The target is an archaeal acylphosphatase.

Target sequence: MKRVHIFISGIVQGVFFRSNIKEKANKLNLKGFVKNLPNGKVEAIFEGKEENINEILKFCKKGPSGANIKDVEIKEGKVNNEFNSFEVRY

Starting binder: QLKIIFKEAFKFSKEDYKFIKKVLKEDFAKKYKKIAKILLKQLDKYEEDEGDVEDVINFLIRIGKAEITKDNIVYLYYKGRIYIMKLKKIQ

Predicted structure:
Amino acid sequence: MKRVHIFISGIVQGVFFRSNIKEKANKLNLKGFVKNLPNGKVEAIFEGKEENINEILKFCKKGPSGANIKDVEIKEGKVNNEFNSFEVRY
Amino acid sequence: QLKIIFKEAFKFSKEDYKFIKKVLKEDFAKKYKKIAKILLKQLDKYEEDEGDVEDVINFLIRIGKAEITKDNIVYLYYKGRIYIMKLKKIQ
């Protein structure tokens, strides 16, 4: 079990990033959230199996159609079973 | 950069999707035409996802085809006509 906290920069809002991340996180049995930040970045936390986190991070670095990813800042942390689901936050 | 950041989840009605699709099919600058086609496909995929409503409205505002009021009333502009939609909260 692994936990990552990420910040995605670029043309990343208004391109269905949050919807795509939620769909993939659910398929990968990951918990956490994804959120648009006022500074234009996308923030996410993933908790789950390391192989599935590695897979969703590959998607985050590529982005959905229409996105332009400039950077993905990744911070590893301790798993604390904080989340019961994967949600879009506001 | 987004023009509007929602604090809660909203949904489009089926009629709202119909008019949004009309606006996205409008002939305008080539760079927006390709993106609008991608959004049309994604609207069908994610029409019940609350993140989609914010993203679609912000795109329409960015390209000058929509405006939104404080009361979440959206004006869509299509060939000199106005379609009015009132966003409904997902409960």

Every structure here is computed, and every statement about binding is a prediction drawn from a modelled interface, not a measurement.

## Design 1: position 6

We begin with tryptophan in place of Phe6, a binder loop residue resting against the target's Tyr90. Predicted binding goes down, and the substitution is dropped. The model cannot place the binder reliably, so crowding by the larger ring is only a guess.

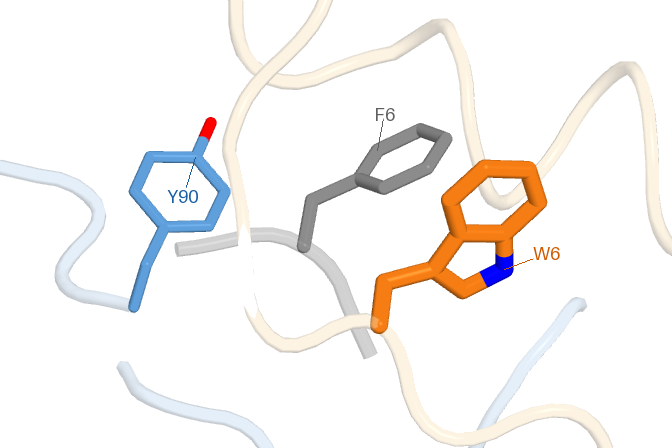
Tryptophan in place of Phe6 near target Tyr90, with the old side chain gray, the new one orange and target residues blue. These views use one predicted model apiece and draw its polar contacts as dashes; the description keeps to bonds found in a majority of the models.

## Design 2: position 50

Aspartate goes in place of Glu50, a binder loop residue salt-bridged to target Lys22. The modelled complex shows essentially unchanged binding, and Glu50 stays. The shorter acid only grazes the target's Lys22 and Tyr90, suggesting that the salt bridge contributes little.

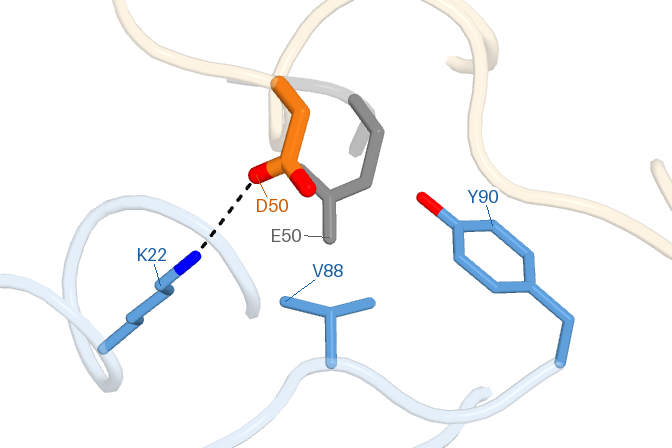
Aspartate in place of Glu50, with target Lys22, Val88 and Tyr90.

## Design 3: position 55

Next is proline in place of Asp55, in the binder's third helix. The aspartate lies against the target's Gly14 and Phe16, hydrogen-bonds to the Phe16 backbone and pairs with Arg18. On its own, proline appears to disfavor predicted binding strongly. No dependable pose emerges, but proline can make neither polar interaction and may also distort the helix.

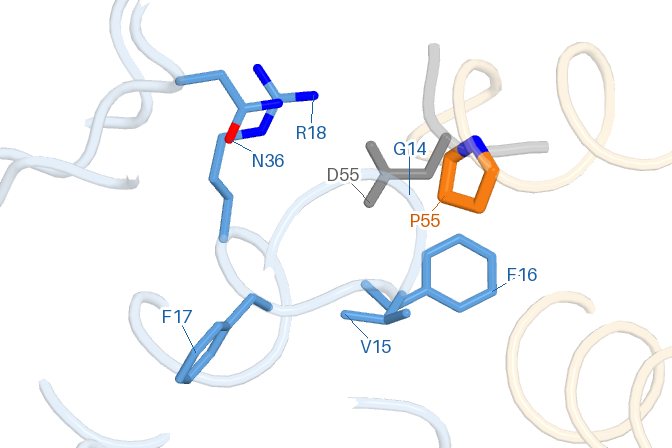
Proline in place of Asp55, with target Gly14, Phe16 and Arg18.

## Design 4: position 55

Glutamate in place of Asp55 lengthens the acid that meets the target's Phe16 backbone and Arg18. It probably impairs binding, though by less than proline in these predictions. The pose is uncertain; presumably the charge suits this site, but an extra methylene puts it out of register.

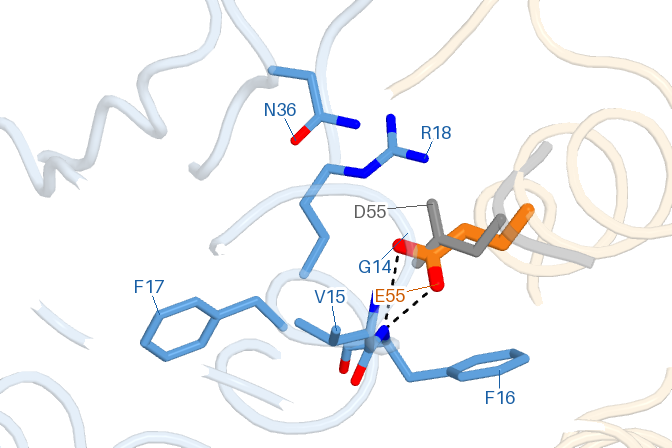
Glutamate in place of Asp55, with target Gly14, Phe16 and Arg18.

## Design 5: positions 2 and 39

This design combines phenylalanine in place of Leu2, a loop residue touching target Gln13, with glutamate in place of Leu39, which meets target Phe16 from the second helix. With both adopted, the target is expected to be held more weakly. The binder finds no clear placement. A charge against an aromatic face is a plausible culprit, but the two effects cannot be separated.

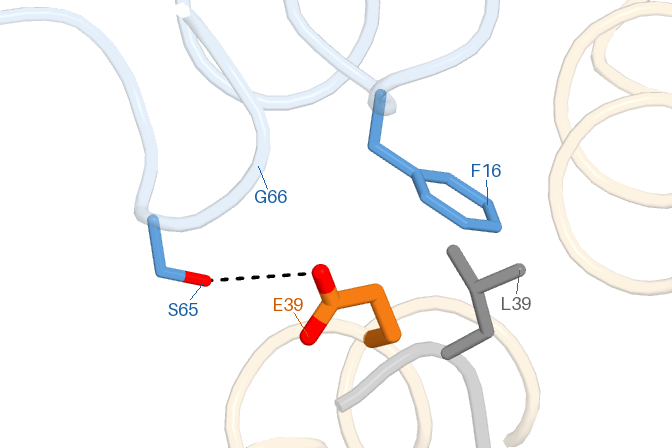
Glutamate in place of Leu39, with target Phe16, Ser65 and Gly66.

## Design 6: positions 52 and 55

Here we have proline in place of Asp52 and serine in place of Asp55. From its loop, Asp52 touches target Phe16 and hydrogen-bonds to Ser19, while Asp55 engages the target's Phe16 backbone and Arg18. Predicted binding falls sharply, and the pose is unreliable. Removing both acids near the arginine could explain this, as could proline's constraint on the loop.

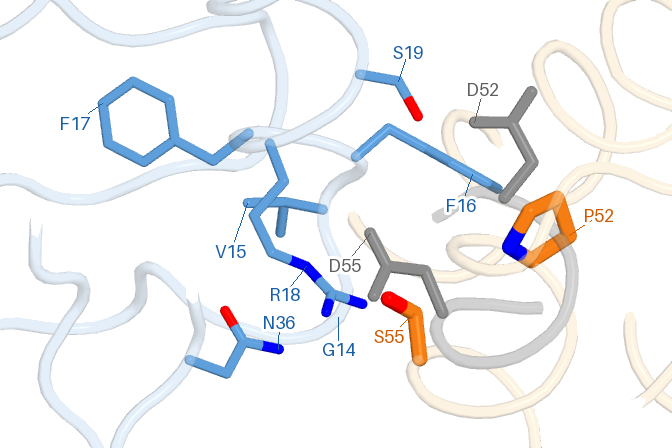
Proline in place of Asp52 and serine in place of Asp55, with target Phe16, Arg18 and Ser19.

## Design 7: position 6

Tyrosine in place of Phe6 adds a hydroxyl to the ring beside target Tyr90. The complex then shows impaired binding in the model, with no trustworthy pose. Since tryptophan also fares worse, the position may tolerate little extra bulk or polarity.

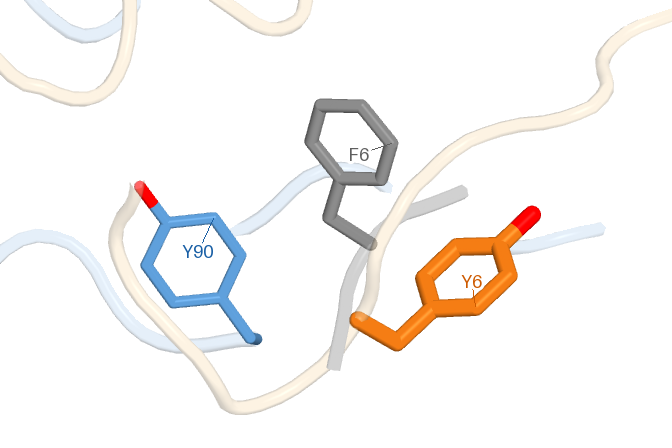
Tyrosine in place of Phe6 near target Tyr90, with the variant laid onto the earlier design's pose.

## Design 8: position 55

Arginine in place of Asp55 reverses the charge facing the target's Arg18 and Phe16 backbone. By itself, it is predicted to disfavor binding heavily. The docking is unresolved, but a long cation would likely repel Arg18 and could not accept a backbone hydrogen bond as aspartate can.

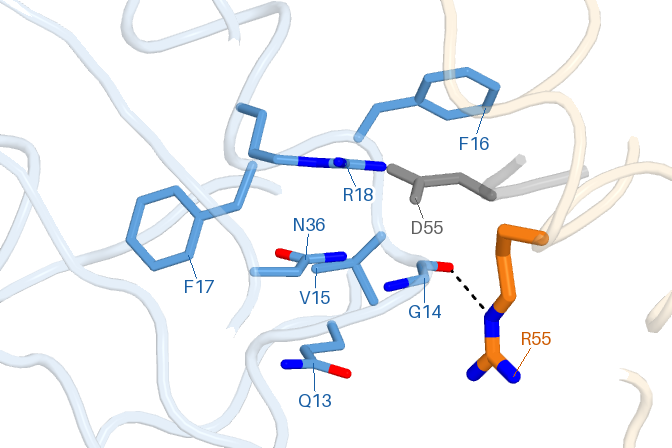
Arginine in place of Asp55, with target Gly14, Phe16 and Arg18.

## Design 9: position 46

Serine goes in place of Tyr46, a binder loop residue that leans on target Ser19 and hydrogen-bonds to Glu23. This probably makes no real difference to computed binding. Serine keeps no lasting contact with the target, so the tyrosine's interactions seem dispensable here. The starting binder remains the best design so far.

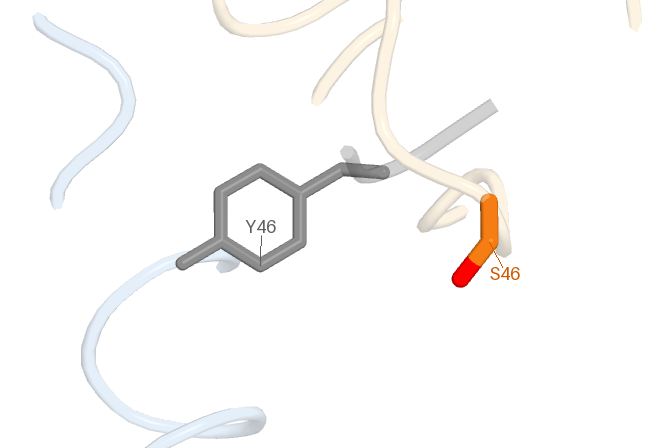
Serine in place of Tyr46, with the old binder laid onto the new pose and no target residue close enough to draw.

## Design 10: positions 17 and 39

Leucine goes in place of Tyr17, a first-helix residue with no steady hold on the target, and phenylalanine in place of Leu39, which touches target Phe16. With this pair, the target should be held more tightly, the model predicts, making this the best design so far.

Leu17 stays off the interface, while Phe39 lies against target Phe16. The binder's Leu43 now reaches that ring as Asp55 and Val56 stop packing against it, and binder Ile5 gains target Asn36 and Leu37. Aromatic packing is an appealing explanation, but Leu17 could contribute through the fold. Both substitutions are carried forward.

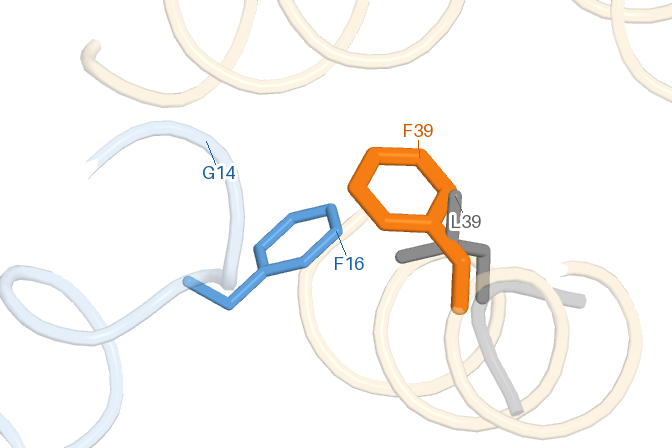
Phenylalanine in place of Leu39, with target Gly14 and Phe16.

## Design 11: position 43

We now try methionine in place of Leu43, the second-helix residue newly touching target Phe16. Predicted binding stays put, and leucine is retained. Methionine keeps the contact, although binder Gly51 loses a backbone hydrogen bond to target Arg18. A similarly sized hydrophobe seems to serve equally well.

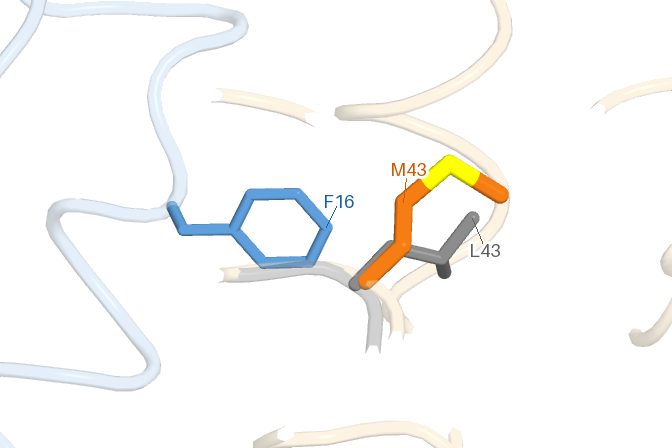
Methionine in place of Leu43, with target Phe16.

## Design 12: position 58

Leucine goes in place of Asn58, a third-helix residue without any persistent target contact. The modelled complex shows improved binding, and this becomes the best design so far. Leu58 settles against the target's Gln13 and Gly14; binder Leu2 leaves Gln13, and binder Ile5 picks up target Pro38. The gain plausibly comes from a nonpolar side chain covering loop surface that asparagine left unused.

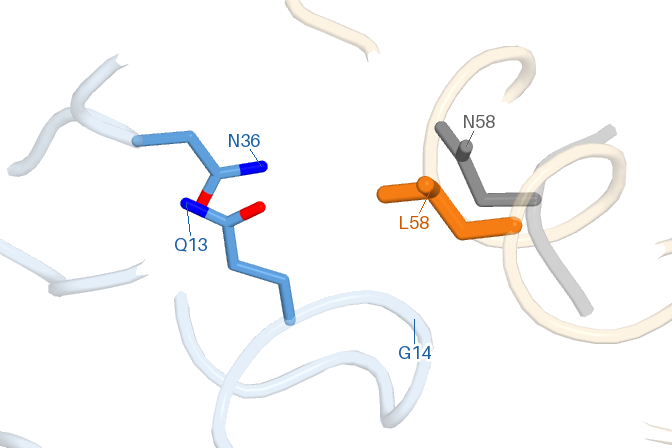
Leucine in place of Asn58, with target Gln13, Gly14 and Asn36.

## Design 13: position 43

Glutamine in place of Leu43 brings an amide to the contact with target Phe16. Taken alone, it appears to weaken predicted binding greatly. Gln43 still meets the ring, while binder Ala9 loses target Tyr90. As methionine was tolerated, the likely trouble is burying a polar group in a greasy spot.

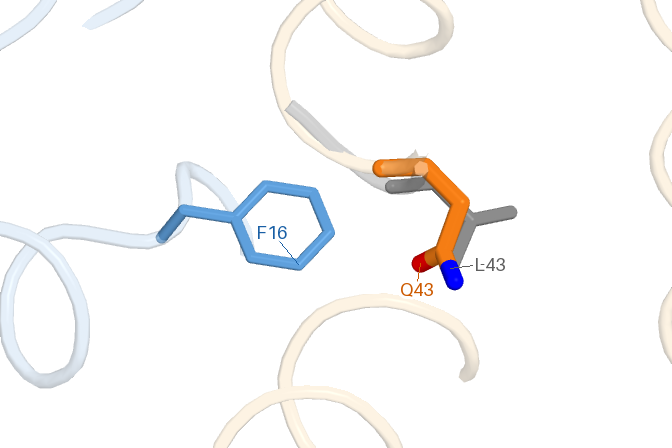
Glutamine in place of Leu43, with target Phe16.

## Design 14: position 43

Alanine in place of Leu43 shortens the same side chain facing target Phe16. It probably impairs binding, and the computed loss is large. Ala43 hardly reaches the ring, and a new contact between binder Glu50 and target Tyr90 does not compensate. The position seems to need size as well as hydrophobicity.

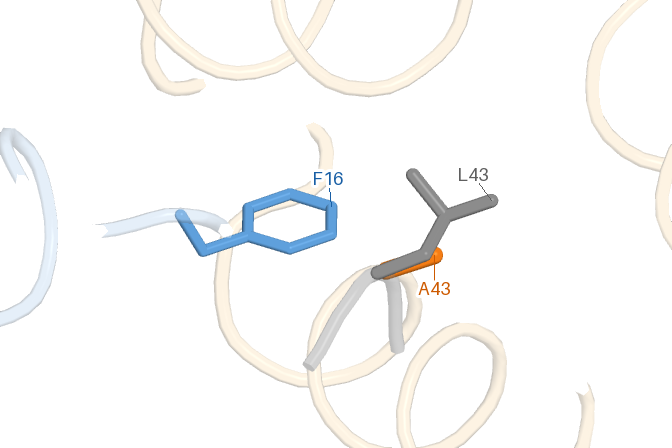
Alanine in place of Leu43, with target Phe16.

## Design 15: positions 52 and 62

This design has glutamate in place of Asp52, which touches target Phe16, and methionine in place of Arg62, a third-helix residue brushing the target's Ile11, Val15 and Gly66. Should both be adopted, the target is predicted to be held far more weakly. Glu52 retains Phe16 and adds packing and a hydrogen bond with target Ser19, while Met62 drifts out of contact. These changes do not explain so large a loss, and neither substitution can be singled out.

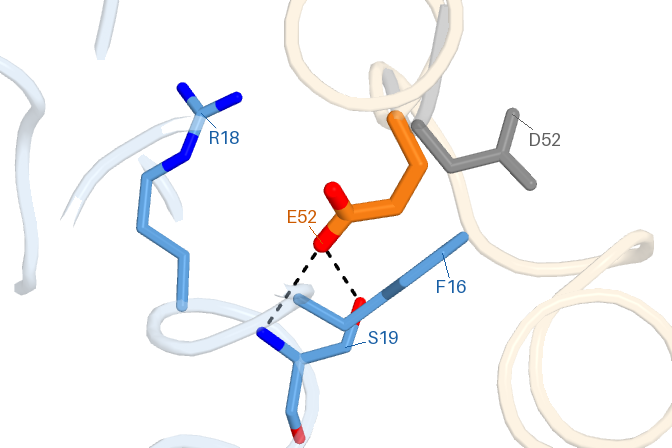
Glutamate in place of Asp52, with target Phe16, Arg18 and Ser19.

## Design 16: position 8

Tyrosine goes in place of Glu8, a binder loop residue skimming target Tyr90. Predicted binding drops steeply. Tyr8 makes no closer contact, but elsewhere binder Arg62 gains a hydrogen bond to the target's Gln13 backbone, and binder Tyr46 loses target Phe16 and Asn20. The binder may have shifted, though the contacts leave the cause unclear.

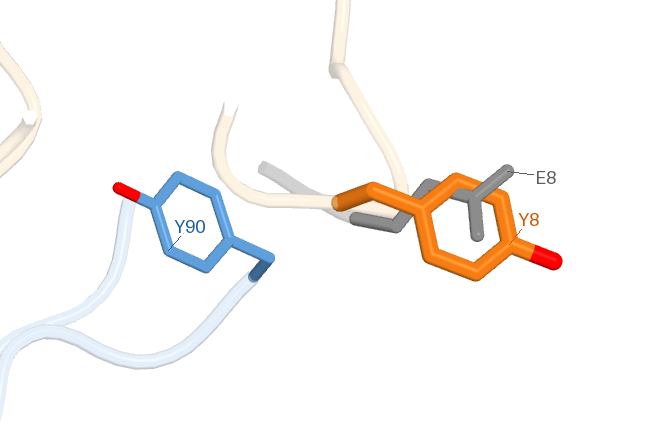
Tyrosine in place of Glu8, with target Tyr90.

## Design 17: position 46

Next comes arginine in place of Tyr46, which by now lies across the target's Phe16, Ser19, Asn20 and Glu23 and hydrogen-bonds to the last two. The complex shows impaired binding in the prediction. Arg46 only glances off Ser19, Asn20 and Glu23; binder Lys45 loses its salt bridge to Glu23, while binder Val56 regains Phe16. Serine was tolerated earlier, so either the tyrosine matters more now or a long cation beside Lys45 is itself disruptive.

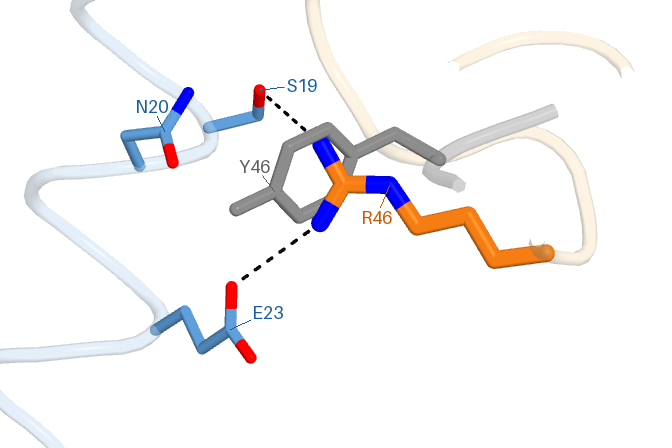
Arginine in place of Tyr46, with target Ser19, Asn20 and Glu23 and the old binder laid onto the new pose.

## Design 18: position 51

Valine goes in place of Gly51, a binder loop residue whose backbone hydrogen-bonds to target Arg18. On its own, it appears to favor binding in the model, and it is kept. Val51 trades that bond for contact with target Phe16, which binder Val56 also rejoins, and binder Asp55 gains a hydrogen bond to target Asn36. Fuller enclosure of Phe16 presumably outweighs binder Lys45 and Tyr46 losing target Glu23 and Asn20, respectively.

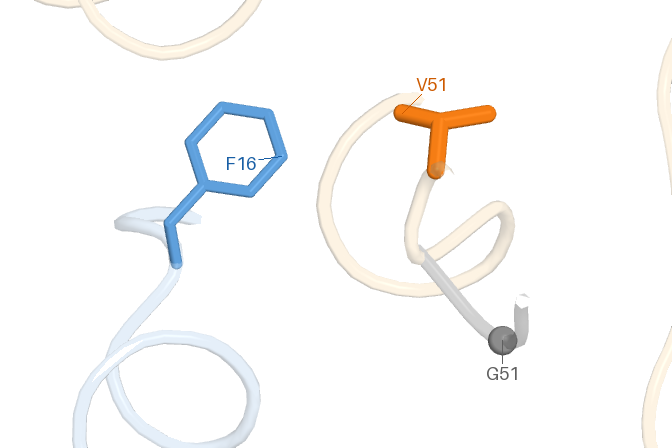
Valine in place of Gly51, with target Phe16 and the old binder laid onto the new pose.

## What the target wants

Design 18 is the best overall, carrying Leu17, Phe39, Val51 and Leu58. Its interface is confidently modelled, and its predicted binding is far better than the starting binder's.

Final binder: QLKIIFKEAFKFSKEDLKFIKKVLKEDFAKKYKKIAKIFLKQLDKYEEDEVDVEDVILFLIRIGKAEITKDNIVYLYYKGRIYIMKLKKIQ

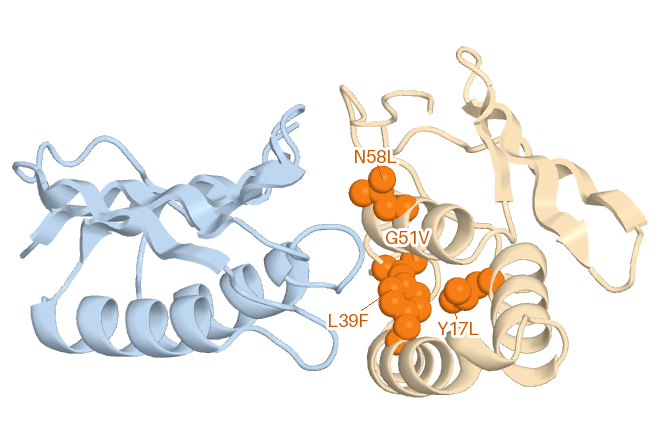
The final complex, with the target pale blue, the binder pale orange and side chains that differ from the start as orange spheres.

Above all, the predictions favor enclosing the target's Phe16, here with the binder's Phe39, Gln42, Leu43, Tyr46, Val51 and Val56. Binder position 43 wants a sizeable hydrophobe such as leucine or methionine, and position 51 does better with valine than glycine. Leucine also helps at 58, although its contacts with target Gln13 and Gly14 are not evident in the final model.

Beside this nonpolar cluster, the predictions favor a short acid at binder position 55, hydrogen-bonding to the target's Gly14 and Phe16 backbone and to Asn36, with binder Asp52 and Glu54 pairing with target Arg18. The peripheral salt bridge to target Lys22 seems expendable.

On the binder, the models argue against replacing Asp55, putting a small or polar residue at 43, enlarging Phe6, or introducing tyrosine at 8 or arginine at 46.